# Tuning a minibinder against a TOBE domain-containing protein

The target is a TOBE domain-containing protein from Coraliomargarita sp. SDUM461003.

Target sequence: MGDRICVMKDGNIMQVDEPLKLYNDPQNMFVASFIGSPPMNFFPGACFEDGDSHYFAEDPSEDGEAFTLKLEGHMVSAAKKQGTQPAVFGVRPEDIEVSGEKSESSITAIIDVAEPMGAETYLYLNTPTGRAFIAKVQAEHAFAIGQTVHLKFNQERTALFDQASENVVKGA

Starting minibinder: SLTVLEELKEKYGNEYAIIIHMERDEDGEVDIEYTVRPVPYYEEPANEEGVEVEYEFLSDDEVEFTVYFPDGEEKTFTIDLN

The predicted pose of the binder on its target:
């Protein structure tokens, strides 16, 4: 299909690429928000290093415990480039799955609504800090309002953005 | 659902995107369509802002776009389709 899509915000060209590349490799949060339905989930925070490992920490809140997520693969490279500057962790709803275990590679969230949509269920979730987000999971699970779940992200497909510029952060 | 939509509306509620789709058909002809989309939270596209997009092929593989904004400003740029 050799399609090209140009996404503009006001008078600025935000990205011009093939549809799949815009979806998989958005150059900024604006494109990430407009390409894909539902939009990409965003978690403001910052990266840090502890020993040989890199982590993303959600911004703190008085409402609950902010999550810390161990980074993997290209997210480590992005974290090294970003340093400790304010960042945004991005993940698409379909790249989130329910985990049976709490780990440093998962986050904890509370189900607000579960909407069955045929083969898939849309989970409307909140982190303990009150950050709302959406996961698109297999319909084979029974979910209840108020249920606490543990979620893993497919970090091969996640993104890190610089909070100030909203541009994607890429490592080497 | 309402909470997620409210957060998106707060972040992008007064913004819109201009999305220009350039597709080469089976005959090698390039079809160009555009939409003006408000905040991407399940609303249908609407061009209530009065944005207009015009284009001119400079060659088989180059298209020059001119975008006209409601405030009278213009933006011209070229996209290579290769």
């Amino acid at each position: 299909m050799g399609d090209r899509i140009c996404v503009m915000k006001d008078g600025n060209i935000m990205q011009v690429d093939e549809p799949l590349k815009l979806y998989n490799d958005p150059q900024n949060m604006f494109v990430a928000s407009f390409i894909g339905s539902p939009p990409m989930n965003f978690f403001p925070g910052a990266c840090f290093e502890d020993g040989d490992s890199h982590y993303f920490a959600e911004d703190p809140s008085e409402d609950g415990e902010a999550f810390t997520l161990k980074l993997e693969g290209h997210m480590v490279s992005a974290a090294k480039k970003q340093g400790t500057q304010p960042a945004v962790f991005g993940v698409r709803p379909e790249d989130i799955e329910v985990s049976g275990e709490k780990s440093e590679s998962s986050i904890t969230a509370i189900i607000d609504v579960a909407e069955p949509m045929g083969a898939e269920t849309y989970l409307y979730l909140n982190t303990p800090t009150g950050r709302a987000f959406i996961a698109k999971v297999q319909a084979e699970h029974a979910f209840a309002i108020g249920q606490t779940v543990h979620l893993k992200f497919n970090q091969e497909r996640t993104a890190l953005f610089d909070q100030a510029s909203e541009n994607v952060v890429k490592g080497a | 659902s309402l909470t997620v939509l409210e957060e998106l509306k707060e972040k992008y509620g007064n913004e819109y995107a201009i999305i220009i789709h350039m597709e080469r058909d089976e005959d090698g002809e390039v079809d160009i369509e555009y939409t003006v989309r408000p905040v991407p939270y399940y609303e249908e596209p609407a061009n209530e802002e009065g944005v207009e997009v015009e284009y001119e092929f400079l060659s088989d593989d180059e298209v020059e776009f001119t975008v006209y904004f409601p405030d009278g400003e213009e933006k011209t740029f070229t996209i290579d389709l290769n």

All structures and binding outcomes here are computational predictions, not assay results.

Round 1. P40->L/V67->A is worth a look, because it is predicted to impair binding severely. In the starting binder, our first reference, loop residue P40 has no steady target contact, while V67 in strand 4 rests against target M8. The variant cannot be placed reliably. A freer loop or less hydrophobic bulk could be responsible, and neither swap is kept.

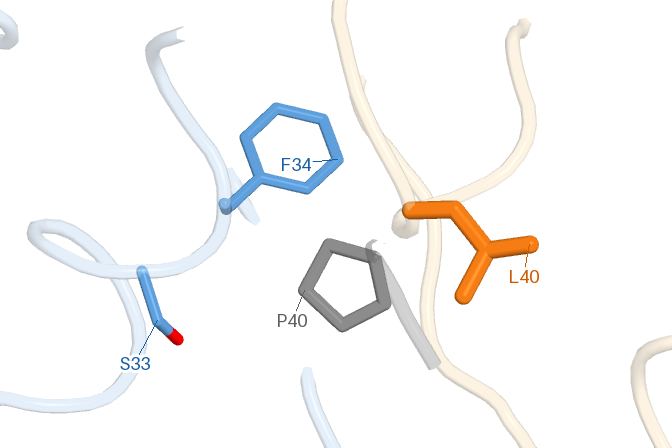
P40->L near target S33 and F34, with the old side chain gray, the new one orange and target residues blue. In every panel, a dashed line is a polar contact in that particular model; a bond that most other predictions lack is treated as absent in the text.

Round 2. Per the model, E15->S probably enhances recognition of the target. This loop glutamate forms a salt bridge with target K9, whereas serine nestles against K9 and hydrogen-bonds to both K9 and D10. Binder Y16 gains backbone pairing with target D10, and binder Y12 a hydrogen bond to target E166. A small, neutral side chain seems to let the loop settle closer. This becomes the reference.

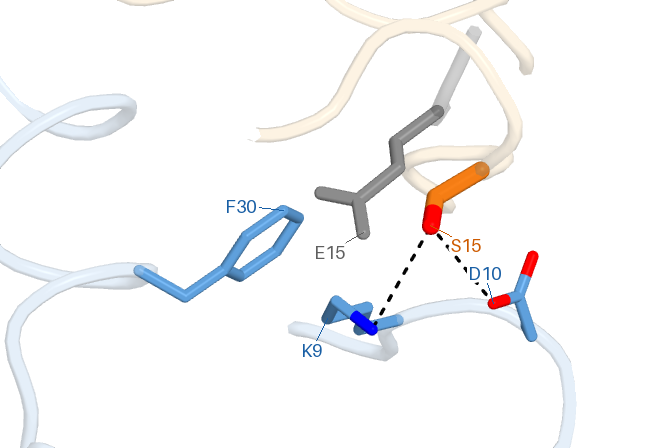
E15->S with target K9, D10 and F30.

Round 3. The binder with V67->D/F69->L is a far weaker predicted hit than the reference. In strand 4, aspartate hardly reaches target M8, which valine touches, and leucine keeps phenylalanine's contact with target G11 but not D10. The binder shifts, and its helix loses target R131, F133 and I134. A charge beside methionine is a plausible cause, though the swaps are not separated. Both are dropped.

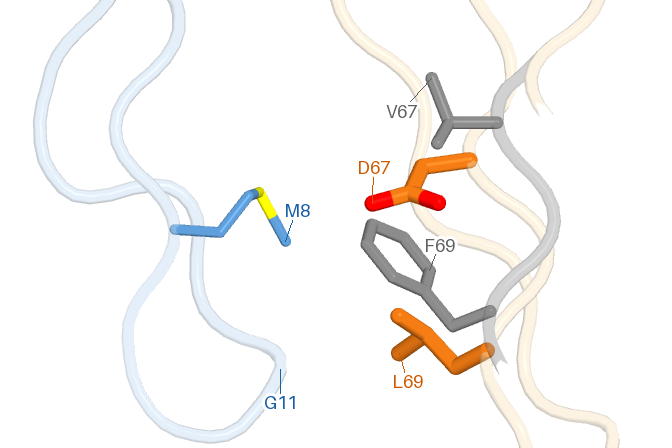
V67->D/F69->L with target M8 and G11, the old binder overlaid on the new.

Round 4. With K11->E, the binder is expected to hold the target less firmly. This helix position trades a salt bridge with target E166 for two negative charges side by side. Their repulsion probably displaces the helix: binder V4 moves from target F133 and I134 to F42 and P44, and binder L8 leaves target P39. K11 stays.

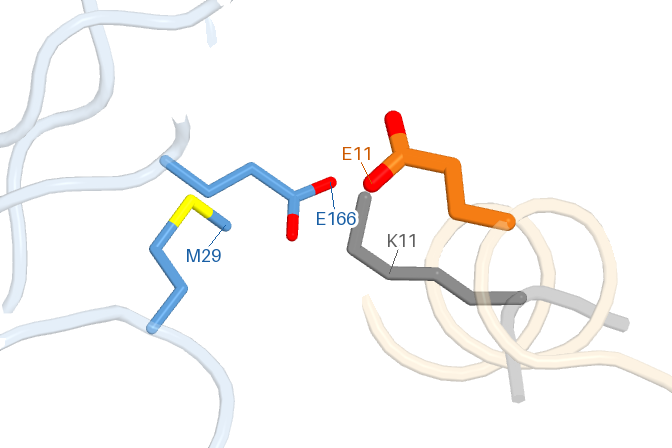
K11->E with target M29 and E166.

Round 5. The binder bearing Y12->E/I79->L is predicted to stick to the target less well than the reference. In the helix, Y12 lies against target K9 and F30 and hydrogen-bonds to E166; glutamate offers only a salt bridge to K9. In strand 5, leucine preserves isoleucine's contacts with target C6 and V16. The binder shifts and loses helix contacts, making the missing ring the likelier cause. The reference stands.

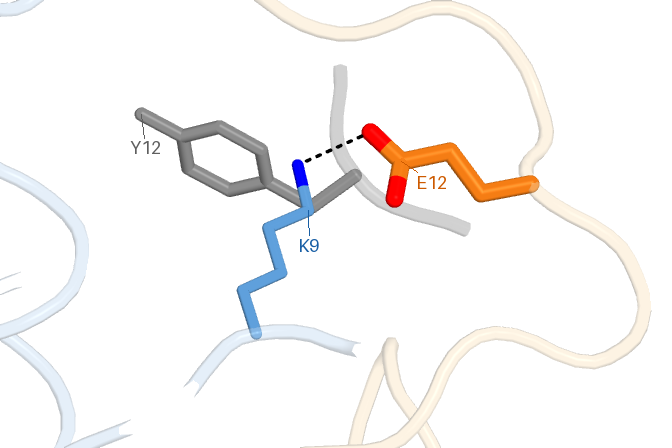
Y12->E with target K9, the old binder overlaid on the new.

Round 6. Introduced into this binder, L81->E is a large predicted setback for binding. L81, near the end of the chain, only grazes target M1 and R4, yet the variant has no dependable placement. The contacts do not explain this, although leucine may support the binder's own fold. L81 is retained.

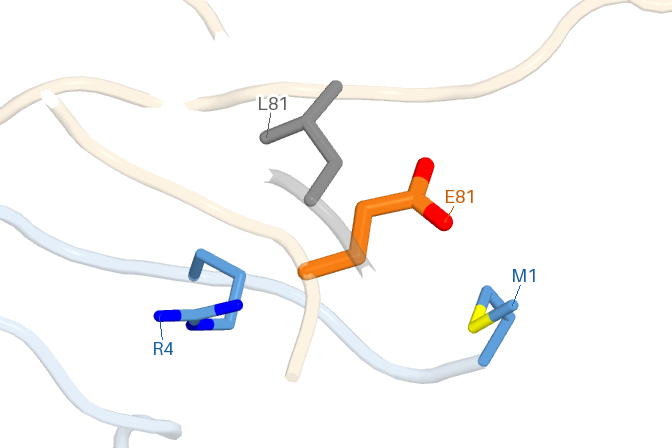
L81->E with target M1 and R4, the variant overlaid on the reference.

Round 7. Y12->H/I20->L merits a look, because it sharply impairs modelled binding. Histidine gives up tyrosine's contacts and only brushes target D10. In binder strand 1, position 20 pairs its backbone with target R4 instead of C6, while I18 moves from target M8 to C6. The strand has slipped two residues out of register, and the helix loses its hold on target R131, F133 and I134. Neither swap is kept.

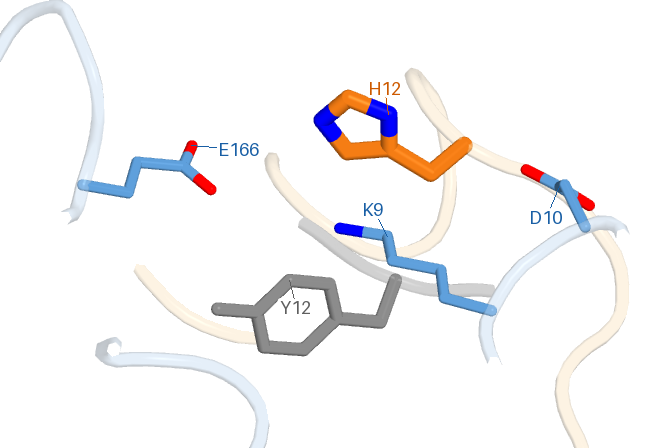
Y12->H with target K9, D10 and E166, the old binder overlaid on the new.

Round 8. Per the model, S15->I/R24->S probably impairs recognition of the target greatly. Isoleucine cannot make serine's side-chain hydrogen bonds in the loop beside target K9 and D10, and strand 1 gives up the arginine that touches target M1. No trustworthy complex emerges, so the damage cannot be apportioned. Both swaps are discarded.

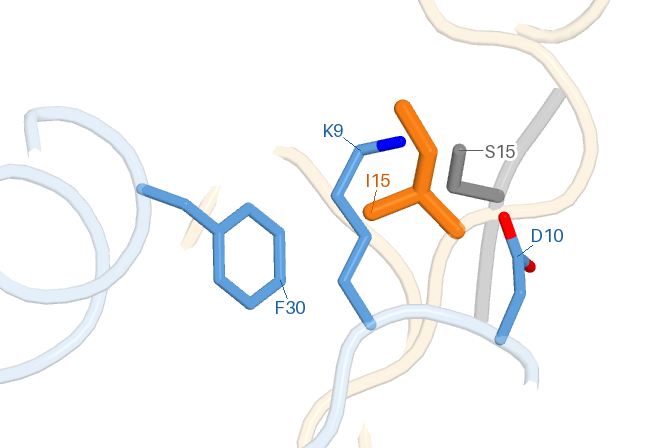
S15->I with target K9, D10 and F30, the variant overlaid on the reference.

Round 9. The binder with I20->L alone is a much weaker predicted hit than the reference. Leucine again pairs with target R4 instead of C6, so this swap suffices to cause the slip of round 7. Binder Y12 and S15 lose their hydrogen bonds to target E166 and K9, respectively. Isoleucine's beta-branched shape favors strands and may help fix the register. I20 stays.

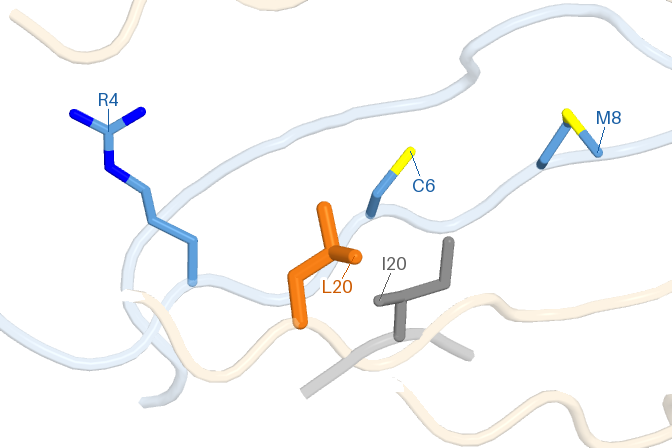
I20->L with target R4, C6 and M8.

Round 10. With Y12->N, the binder is predicted to hold the target far less firmly. Asparagine keeps no steady contact, and the binder docks differently. This single swap suggests that the helix needs tyrosine's ring against target K9 and F30, along with its reach to E166. The reference is unchanged.

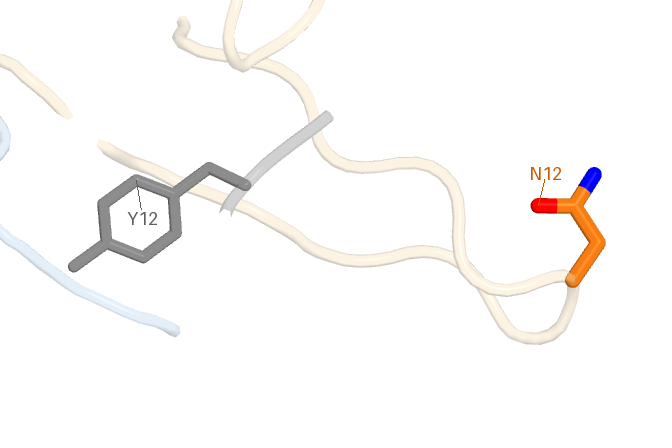
Y12->N, the old binder overlaid on the new, with no target residue near enough to draw.

Round 11. The binder bearing I20->P is expected to stick much worse than the reference. Isoleucine here pairs backbone to backbone with target C6. Proline has no amide hydrogen to donate and disrupts strands, which probably explains why no convincing complex forms. The swap is dropped.

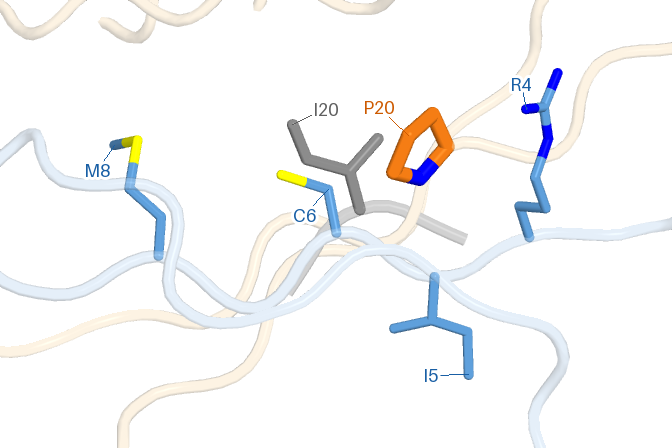
I20->P with target R4, I5, C6 and M8.

Round 12. Introduced into this binder, S15->K is a major setback for predicted binding. Serine's hydrogen bonds to target K9 and D10 give way to an uncertain placement. Lysine might repel K9, but glutamate and isoleucine also appear in poorer designs, so a preference for a small polar residue fits better. S15 remains.

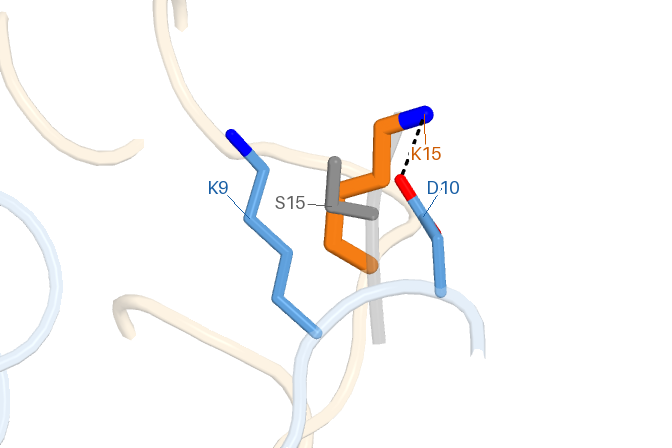
S15->K with target K9 and D10.

Round 13. Y12->N/Y34->P is worth examining, because it greatly impairs computed binding. Asparagine only skims target K9 and D10, and position 34 in strand 2 has no steady target contact before or after. Strand 1 slips and the helix loses contacts. Proline may strain the binder's sheet, but Y12->N is already very costly alone. Neither is kept.

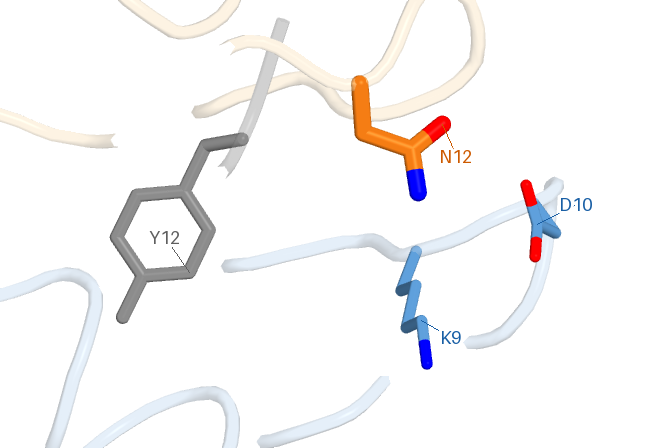
Y12->N with target K9 and D10, the old binder overlaid on the new.

Round 14. Per the model, E23->A/F69->S probably enhances recognition of the target. In strand 1, E23 presses an acid against acidic target D3, which alanine scarcely touches. At position 69, serine gives up phenylalanine's contact with target D10 and only grazes G11, while binder S15 loses its hydrogen bond to target K9. Relief of repulsion plausibly outweighs these losses, though neither swap is tested alone. Both enter the new reference.

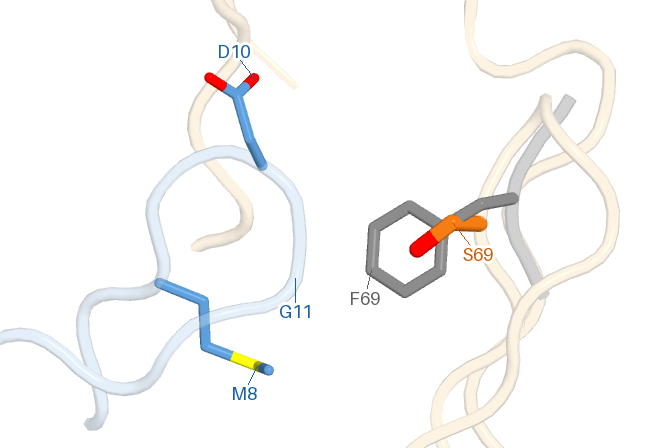
F69->S with target M8, D10 and G11.

Round 15. The binder with I18->L/R24->L is a far weaker predicted hit than the reference. In strand 1, position 18 switches backbone partners from target M8 to C6, and position 24 trades a backbone hydrogen bond to target D3 for contact with M1. The binder shifts, pulling V4 off target A132 and F133. The slip echoes I20->L, hinting that beta branching matters here too, although R24->L may contribute. The reference stands.

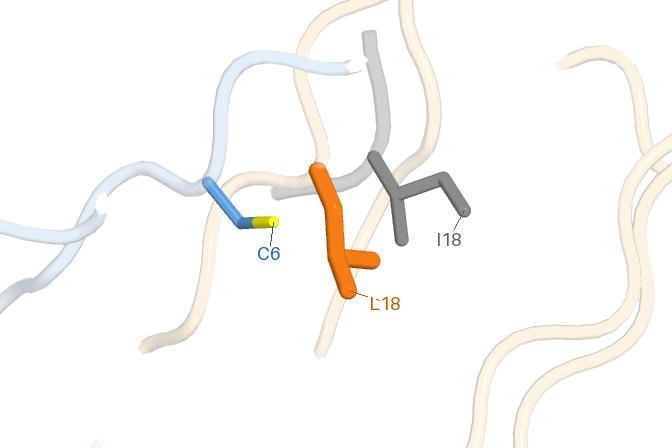
I18->L with target C6, the old binder overlaid on the new.

Round 16. With R37->F/S69->F, the binder is predicted to hold the target more firmly. Position 37 in strand 2 still touches target F34, now with an aromatic ring, and restored F69 again covers target D10 and G11. Binder S15 regains its hydrogen bond to target K9, and binder P40 meets target F34 as binder V39 leaves F30 and F34. Either ring could supply the gain, and both carry forward as the reference.

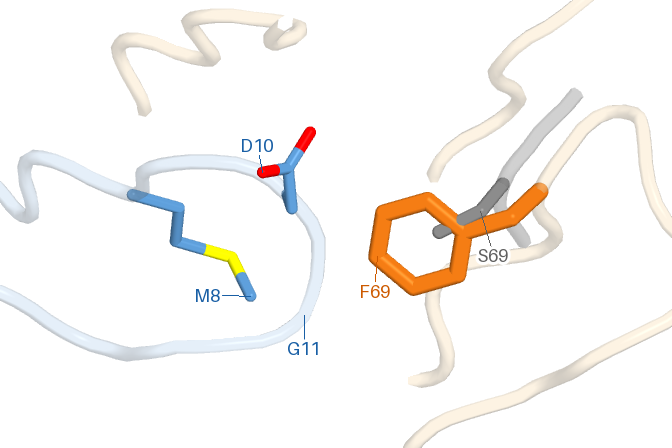
S69->F with target M8, D10 and G11.

Round 17. The binder bearing F69->Q/F77->L is expected to stick far worse than the reference. Glutamine hardly touches target D10 and G11, and leucine in strand 5 keeps target M8 and I13 but loses C6. Since round 14 tolerates losing F69, the smaller residue at 77 is suspect, but neither swap is isolated. Both are dropped.

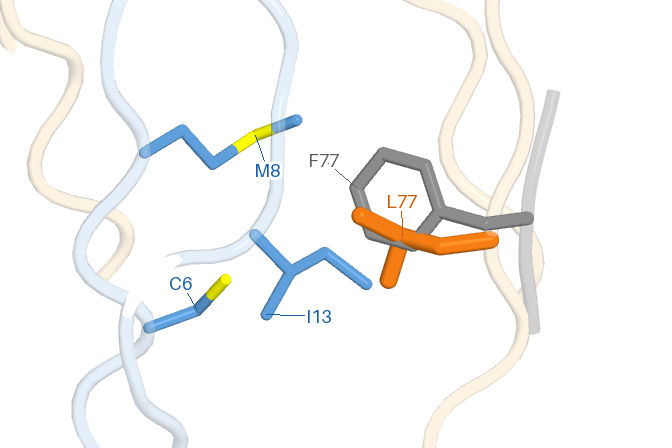
F77->L with target C6, M8 and I13.

The best design comes from round 16. It differs from the start by E15->S/E23->A/R37->F and is predicted to bind far better, with a confidently modelled interface.

Final minibinder: SLTVLEELKEKYGNSYAIIIHMARDEDGEVDIEYTVFPVPYYEEPANEEGVEVEYEFLSDDEVEFTVYFPDGEEKTFTIDLN

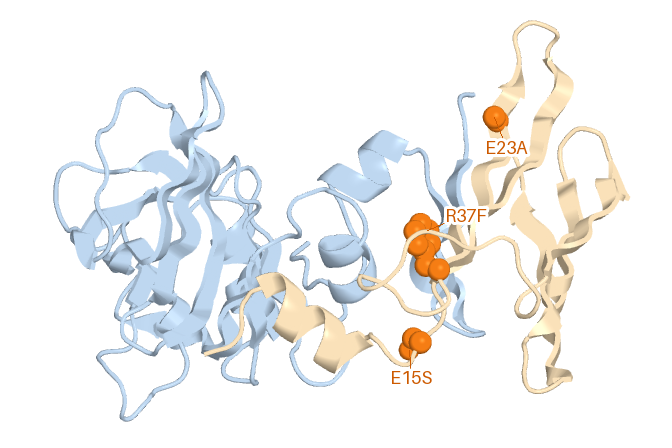
The final complex, with the target pale blue, the binder pale orange and side chains that differ from the start as orange spheres.

The predictions favor a binder that extends the target's sheet, with I18, I20 and M22 pairing to target M8, C6 and R4. Beta-branched isoleucine suits position 20 and probably 18. In the helix, they favor hydrophobic V4 and L8 against target F133, I134 and P39, acidic E7 opposite target R131, basic K11 opposite target E166, and tyrosine at 12 against target F30.

Small, polar serine suits position 15, beside target K9 and D10. With less certainty, because these swaps come in pairs, the models prefer a neutral residue at 23, hydrophobic V67 against target M8, and phenylalanine at 37, 69 and 77, facing target F34, G11 and the C6/M8/I13 patch, respectively.

They disfavor acids facing target E166 or D3, bulky residues at 15, loss of tyrosine at 12, and leucine or proline at 20. Even a position with little target contact can matter, as the predicted cost of L81->E shows.